Substitutions in a minibinder directed at a DinB superfamily protein

The target is a DinB superfamily protein from Gimesia.

Target sequence: MPDVTPTGPLSLPFEQAALILAACNTFQSVCGVASASLAREKIYYPYYDLGEKDNAWPIPGIIINDDDMNQQFMNRNLDQGGSLLVTFCFPVNENYVSENGEIEPENQILDFRNKLGAILNEMLALANTPNPDTNLCYLHVTRWEKWSTPVLLSSPHAAEEMMHAAFVLEWVA

Starting binder sequence: SRLMEEIKELVEENGDLDRLERLMERAAEEGISPFMLFPRIAAYSDDEDYIRAIFEIMDRIIDRREQ

The two are predicted to dock like this:
């Protein structure tokens, strides 16, 4: 993909969310990396093209899209706000695979919920703390409004099983 | 759009999957990728089996469009 520098209110929220998510220690751990810059390579906006990746989901990965169903007007007093759809595609946890190699769905779902909760808390802490070294704008995460039920999915387009959940991230600048 | 509202309402009710597949197929014909549609509509269901069924619909539509 081209390395276009994001600018303005329609692009910066994507990059800011990606940088904050990459700085989350829990997400770095899921990716098996120890730096935000390496974790950032697993975050995709404004889309992920299955055709280019041999019809494979990005596992581990985060996909950030516009939230087309919950568009919000910007405040006429120069305040800006909006919402993003954030999709988590995480690998199954090997610790919750039985002795016979079978996935333990209840433990996988609870483990995934714990990781999502940790990421939410880390993202809120990072988003509300100015950090000149990361060049983050003042992106207030006001809430995670909605989330799909975490599920274990498998398909020809995912070469392996994944834990999947989608959230709406509300932000203000 | 009306199509997206129909899909949202159907998924919120964990409604008829054959109707959902027809609506998602129409969305794909109008240029809305099933891959990008899935996370948006899955968020409206609280039923794991229903979400898995939506995912399977997505896979079928993608497979048909690759032929």

All structures and outcomes described here are computed, with each verdict resting on a predicted complex and not on a laboratory measurement.

1. The first candidate introduces F38W/A42R into the starting binder, which serves as the initial baseline. In binder helix 3, F38 rests against target L153 and H164, while A42 grazes target S148. Under F38W/A42R, predicted binding is worse. The binder cannot be placed reliably, perhaps because the larger side chains crowd the target's strands.

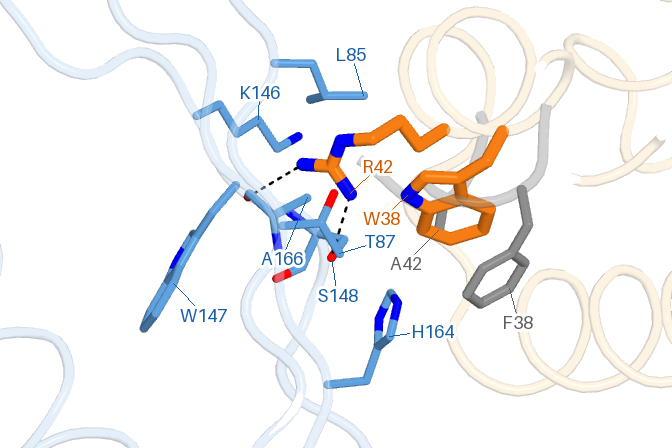
Binder substitutions F38W/A42R, with old side chains in gray, new ones in orange, and target residues including W147, S148 and H164 in blue. Each close-up shows one of several predicted models, with close polar atoms joined by dashes; the text goes by what most predictions agree on, which may be fewer bonds.

2. R40M/A42M places two methionines in helix 3. Binder R40 hydrogen-bonds to the backbone of target D66, forms a salt bridge with D68 and touches L85, while binder A42 lies near target S148. This variant is predicted to bind less avidly than the baseline. No dependable arrangement emerges; losing the polar contacts of R40 may contribute, as may the added bulk at position 42.

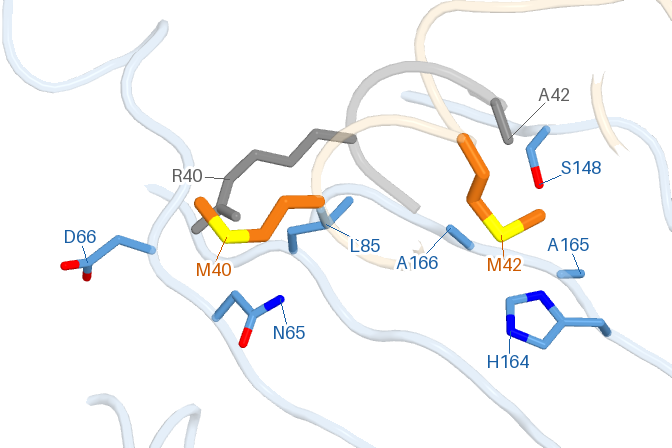
R40M/A42M, shown with target residues including D66, L85 and S148.

3. R40L/I62V replaces the same arginine with leucine and shortens I62 of binder helix 4, which contacts target H157. With this pair, binding drops, according to the model, and the binder's position becomes uncertain. A nonpolar residue may be a poor match for the target's acidic D66 and D68, although neither substitution is tested alone.

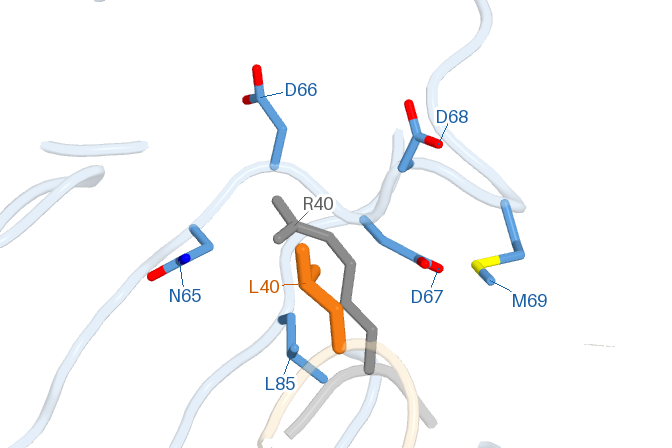
R40L beside target N65 through M69 and L85.

4. A43G removes the methyl group with which binder helix 3 meets target W147. The substitution leaves the predicted hold on the target about as it was, and it is not retained. G43 only skims target W147, S148, H164 and A166, and binder R40 loses its bond to the target D66 backbone. Neither the methyl group nor that bond appears indispensable here.

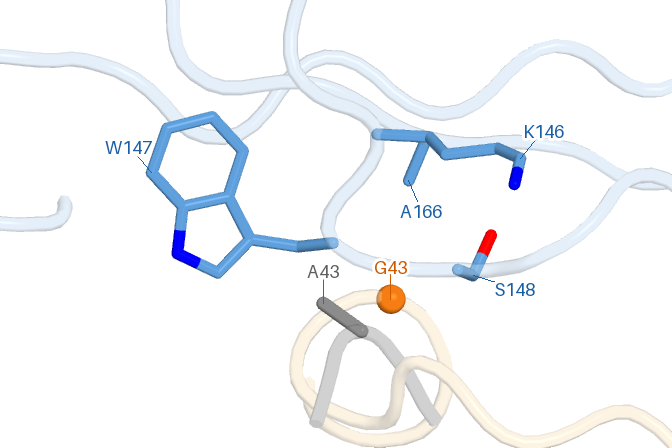
A43G with target K146, W147, S148 and A166.

5. I51V trims a helix 4 residue that lies against target T149 and V151. It is expected to leave binding much as it is, so the baseline stands. The new valine makes only glancing contact with target S148 and V151, but the binder resettles and its Y44 gains a hydrogen bond to target D67. Gains and losses may roughly cancel.

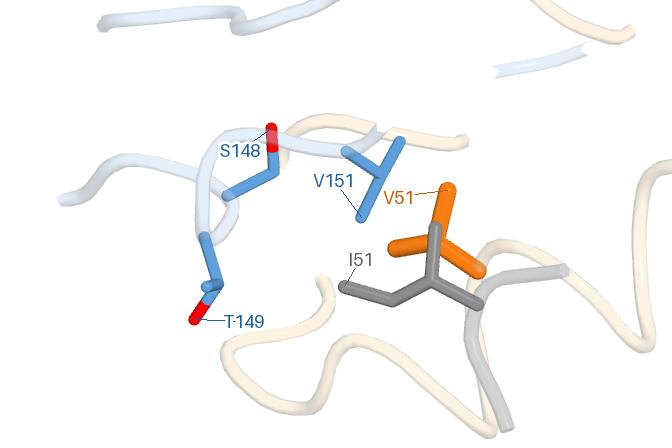
I51V with target S148, T149 and V151.

6. I62Y puts an aromatic ring where the binder's isoleucine meets target H157. According to the structural model, binding is essentially unaffected, and the isoleucine stays. Y62 contacts the same histidine, which suggests that the site accepts a larger side chain without rewarding it.

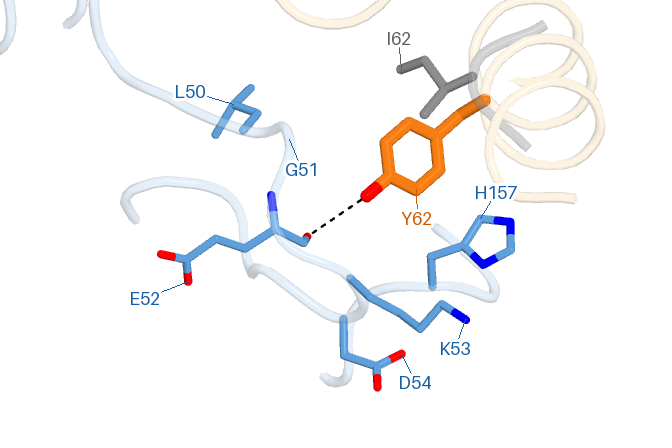
I62Y with target H157 and L50 through D54.

7. F38Q/D59S alters both the binder phenylalanine that meets target L153 and H164 and the aspartate that hydrogen-bonds to target S155 and touches H157. Under these substitutions, modelled binding is worse. The complex is too uncertain to yield contacts. Glutamine may be too polar for the patch at target L153, or serine too short to reach S155.

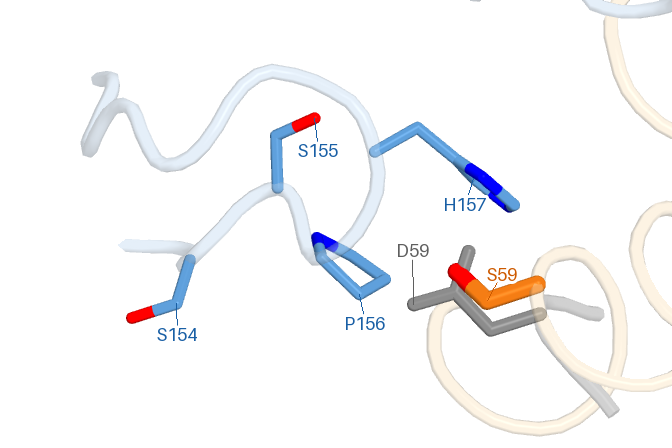
D59S beside target S154, S155, P156 and H157.

8. R52M/E66W replaces two polar residues of helix 4: R52 hydrogen-bonds to the backbone of target L152, and E66 to target N55. The variant is expected to bind less avidly than the baseline. The model finds no convincing placement, plausibly because the hydrophobic replacements cannot reproduce one or both bonds.

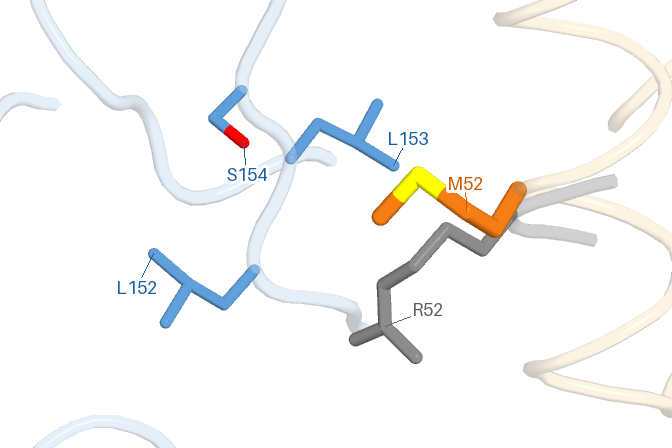
R52M beside target L152, L153 and S154.

9. F38V/E48K removes the binder's ring next to target L153 and H164 and reverses the charge of a residue touching target V151. With both in place, computed binding drops, and the docking is again unresolved. Tryptophan, glutamine and valine at position 38 have all accompanied losses, suggesting that phenylalanine's size and shape suit the site, though each comes with a second substitution.

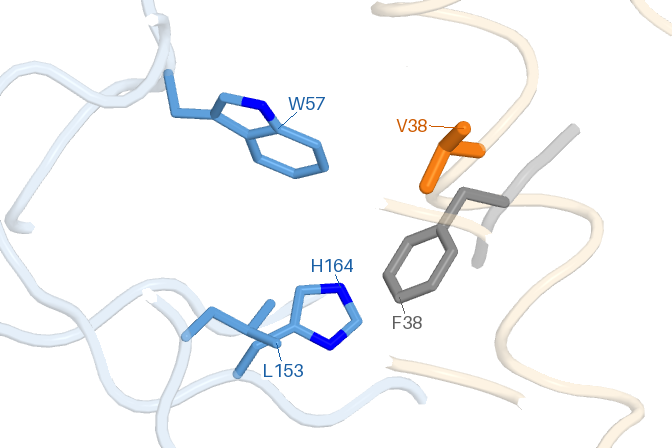
F38V with target W57, L153 and H164.

10. M36E/F55M changes binder M36, which contacts target Y47, and binder F55, which sits among target W57, L153, S155 and M162. The pair leaves the predicted hold on the target far tighter and becomes the new baseline. The binder repositions, with E36 against target L50 and M55 against target L153 and S154. Binder F35 exchanges target Y48 and I63 for N55 and A56. A flexible methionine and a more polar position 36 may let the helices seat better, but the gain cannot be assigned to either alone.

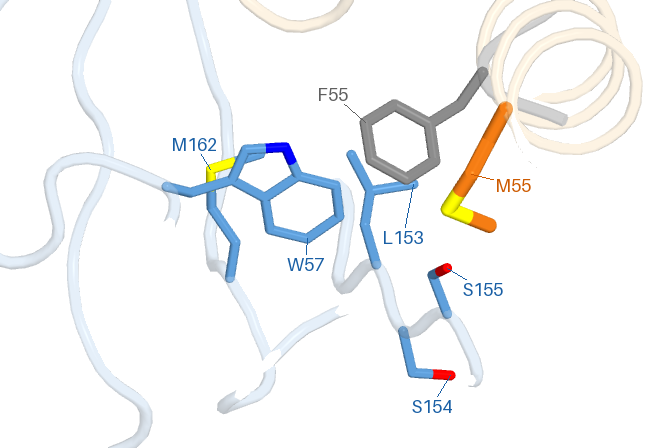
F55M with target W57, L153, S154, S155 and M162.

11. Y44Q replaces a helix 3 tyrosine that, in this baseline, leans on target L85. The substitution is expected to weaken binding greatly and is discarded. Q44 hydrogen-bonds to target K146, the binder moves, and the backbone of its F35 loses a hydrogen bond to target W57. New polar contacts, including a salt bridge from binder K8 to target D68, apparently cannot make up for the aromatic cover over L85 and the seating it supports.

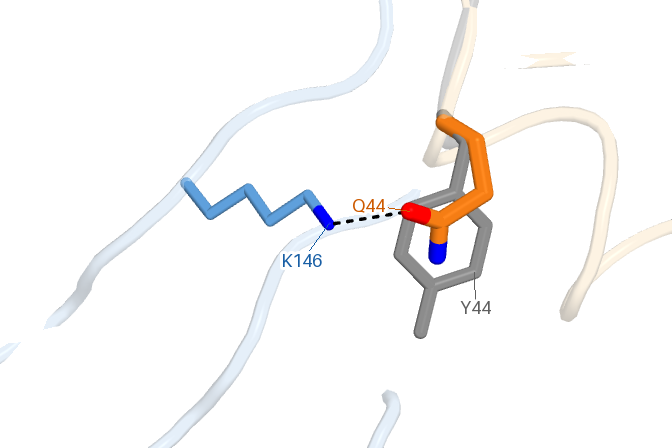
Y44Q near target K146, with the previous binder superimposed on the new pose.

12. A43L/E66R enlarges binder A43, now against target L85 and T87, and reverses the charge of binder E66, now only brushing target H157. According to the structural model, binding is about unchanged, and the pair is not adopted. In a shifted arrangement, L43 reaches target L85, K146, W147, S148 and A166, while R66 hydrogen-bonds to target H157 and the G51 backbone. These additions may be offset as binder F35 loses its contact with target N55 and its backbone bond to W57.

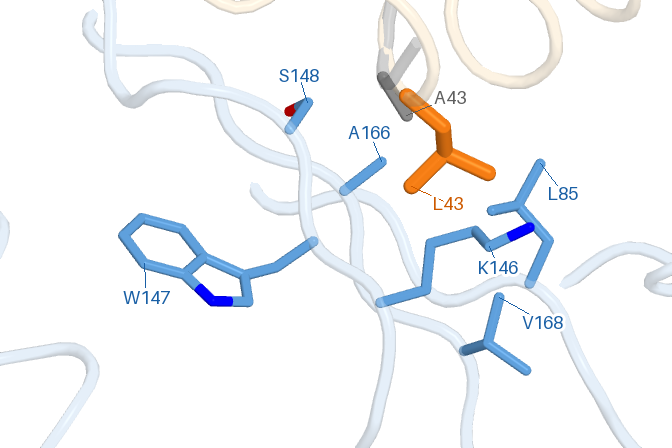
A43L among target residues including L85, W147 and A166, with the previous binder overlaid on the new pose.

13. A28V/A43L combines the same replacement beside target L85 and T87 with one in binder helix 2, where A28 makes no consistent target contact. Under A28V/A43L, predicted binding is better, and both are carried forward. The binder adjusts its position, and L43 nestles among target L85, K146, W147, S148 and V168, plausibly filling space that alanine leaves open. V28 still has no regular partner on the target, so the contacts do not explain why this pairing fares better than the previous one, and leucine cannot take sole credit.

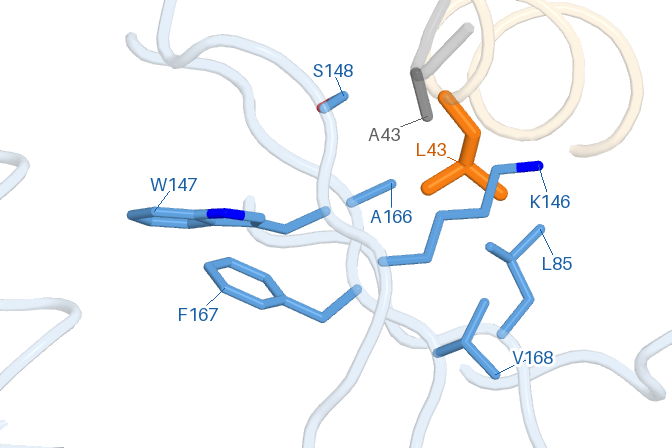
A43L among target residues including L85, W147 and V168, with the previous binder overlaid on the new pose.

14. R40L/E48P removes the binder arginine that now bonds to the target D66 backbone, pairs with D67 and touches L85, along with the glutamate against target V151. This variant is predicted to bind less avidly than the baseline. L40 contacts target D68 and L85 without any polar bond, and P48 scarcely reaches target T149 and V151. The cost may come from a nonpolar group beside acidic residues, from proline in helix 4, or from both.

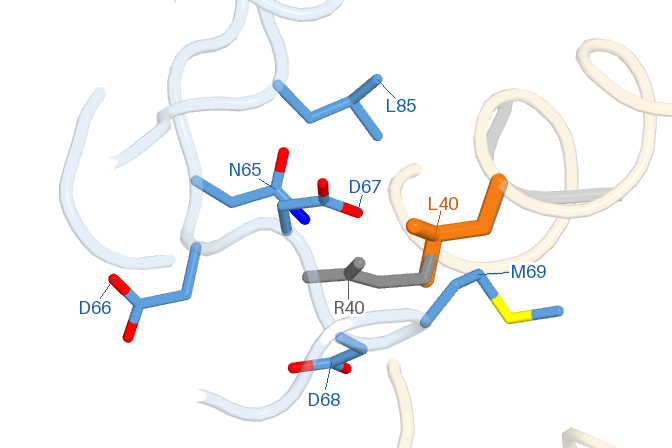
R40L with target residues including D66, D67, D68 and L85.

15. F35R puts a charge in place of the helix 3 ring that lies against target L50, N55, A56 and W57. With this substitution, binding falls in the model. R35 retains only target A56 and W57, and binder R40 loses its salt bridge to target D67. This target loop seems to favor a flat hydrophobic ring over a flexible, charged chain.

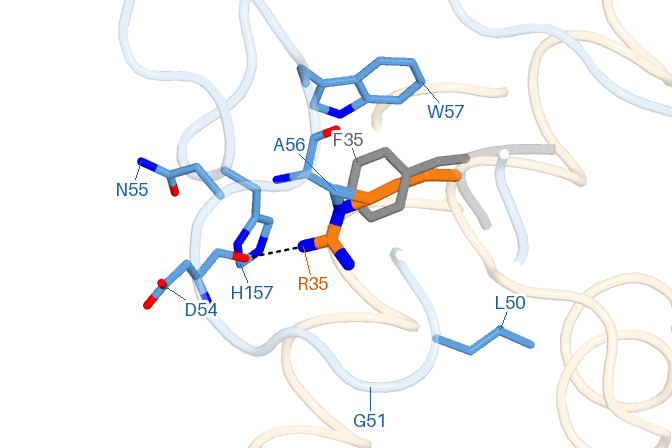
F35R with target residues including L50, N55, A56 and W57.

16. R40H exchanges the binder arginine engaging target D66, D67 and L85 for histidine. It leaves the computed hold on the target about as it was, and arginine is kept. H40 preserves the bond to the target D66 backbone and the L85 contact but not the salt bridge. Given the losses in the methionine and leucine candidates, polarity may matter more here than positive charge.

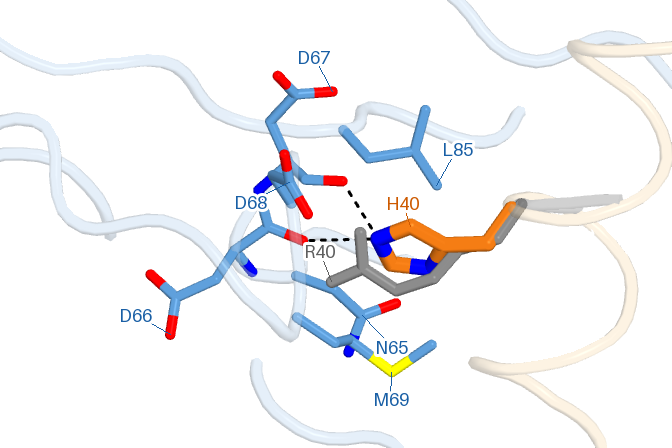
R40H with target residues including D66, D67 and L85.

17. E66R, now on its own, reverses the charge of the helix 4 glutamate, which in this baseline hydrogen-bonds to target N55. It is expected to improve binding and is retained. R66 forms salt bridges with target D49 and D54 and bonds to the N55 backbone, while binder P34 and F35 gain contact with target D49. Charge complementarity with this acidic loop is the likely reason. The same arginine makes no such bridges in candidate 12, so its value seems to depend on how the binder sits.

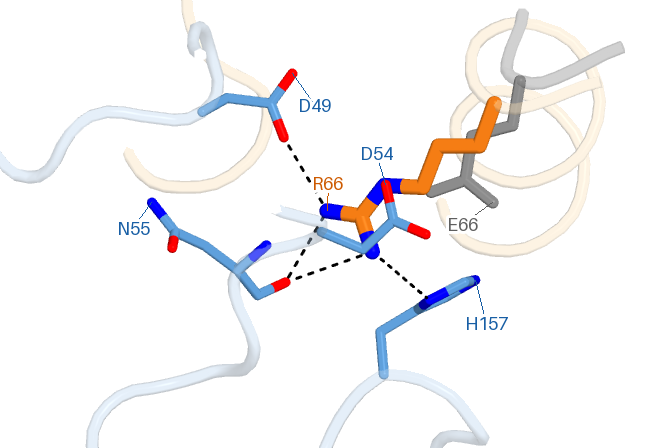
E66R with target D49, D54, N55 and H157.

The best design overall is candidate 17, which carries A28V/M36E/A43L/F55M/E66R. Its interface is modelled with confidence, and it is predicted to bind far better than the starting binder.

Final binder sequence: SRLMEEIKELVEENGDLDRLERLMERAVEEGISPFELFPRIALYSDDEDYIRAIMEIMDRIIDRRRQ

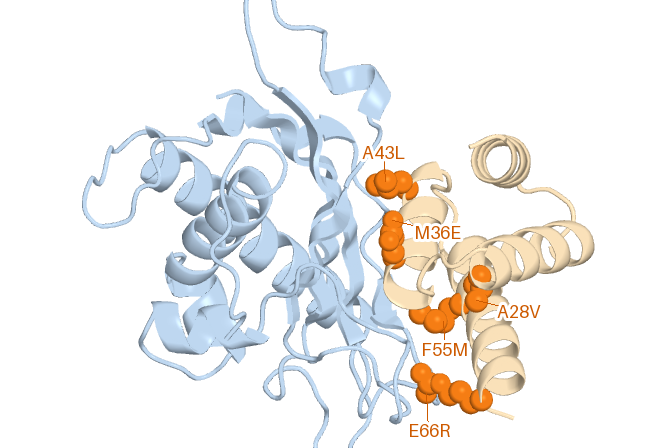
The whole final complex, with the target in pale blue, the binder in pale orange, and side chains that differ from the start as orange spheres.

The predictions favor a binder that lays hydrophobic side chains from helix 3 across the target's strands and a neighboring loop. Binder F35 covers the target loop from Y47 to W57, F38 meets target W57, L153 and H164, and P39 rests on target L85 and T87. Single substitutions support aromatic residues at binder positions 35 and 44, although Y44 is not among the final model's main contacts. Leucine at 43, near target W147, is favored together with valine at 28, and methionine at 55 together with glutamate at 36.

Around this core, the predictions favor polar partners: a hydrogen-bond donor at binder position 40 for the target D66 backbone, and arginine at binder position 66 for target D49 and D54. Binder R52, D59 and D63 retain hydrogen bonds to target L152, S155 and H157, respectively, though their individual worth is untested. Positions 51 and 62 tolerate valine and tyrosine, respectively, without gain. The changes most clearly disfavored are glutamine at 44 and arginine at 35. On the weaker evidence of paired substitutions, the predictions also argue against replacing F38, making position 40 nonpolar or enlarging A42.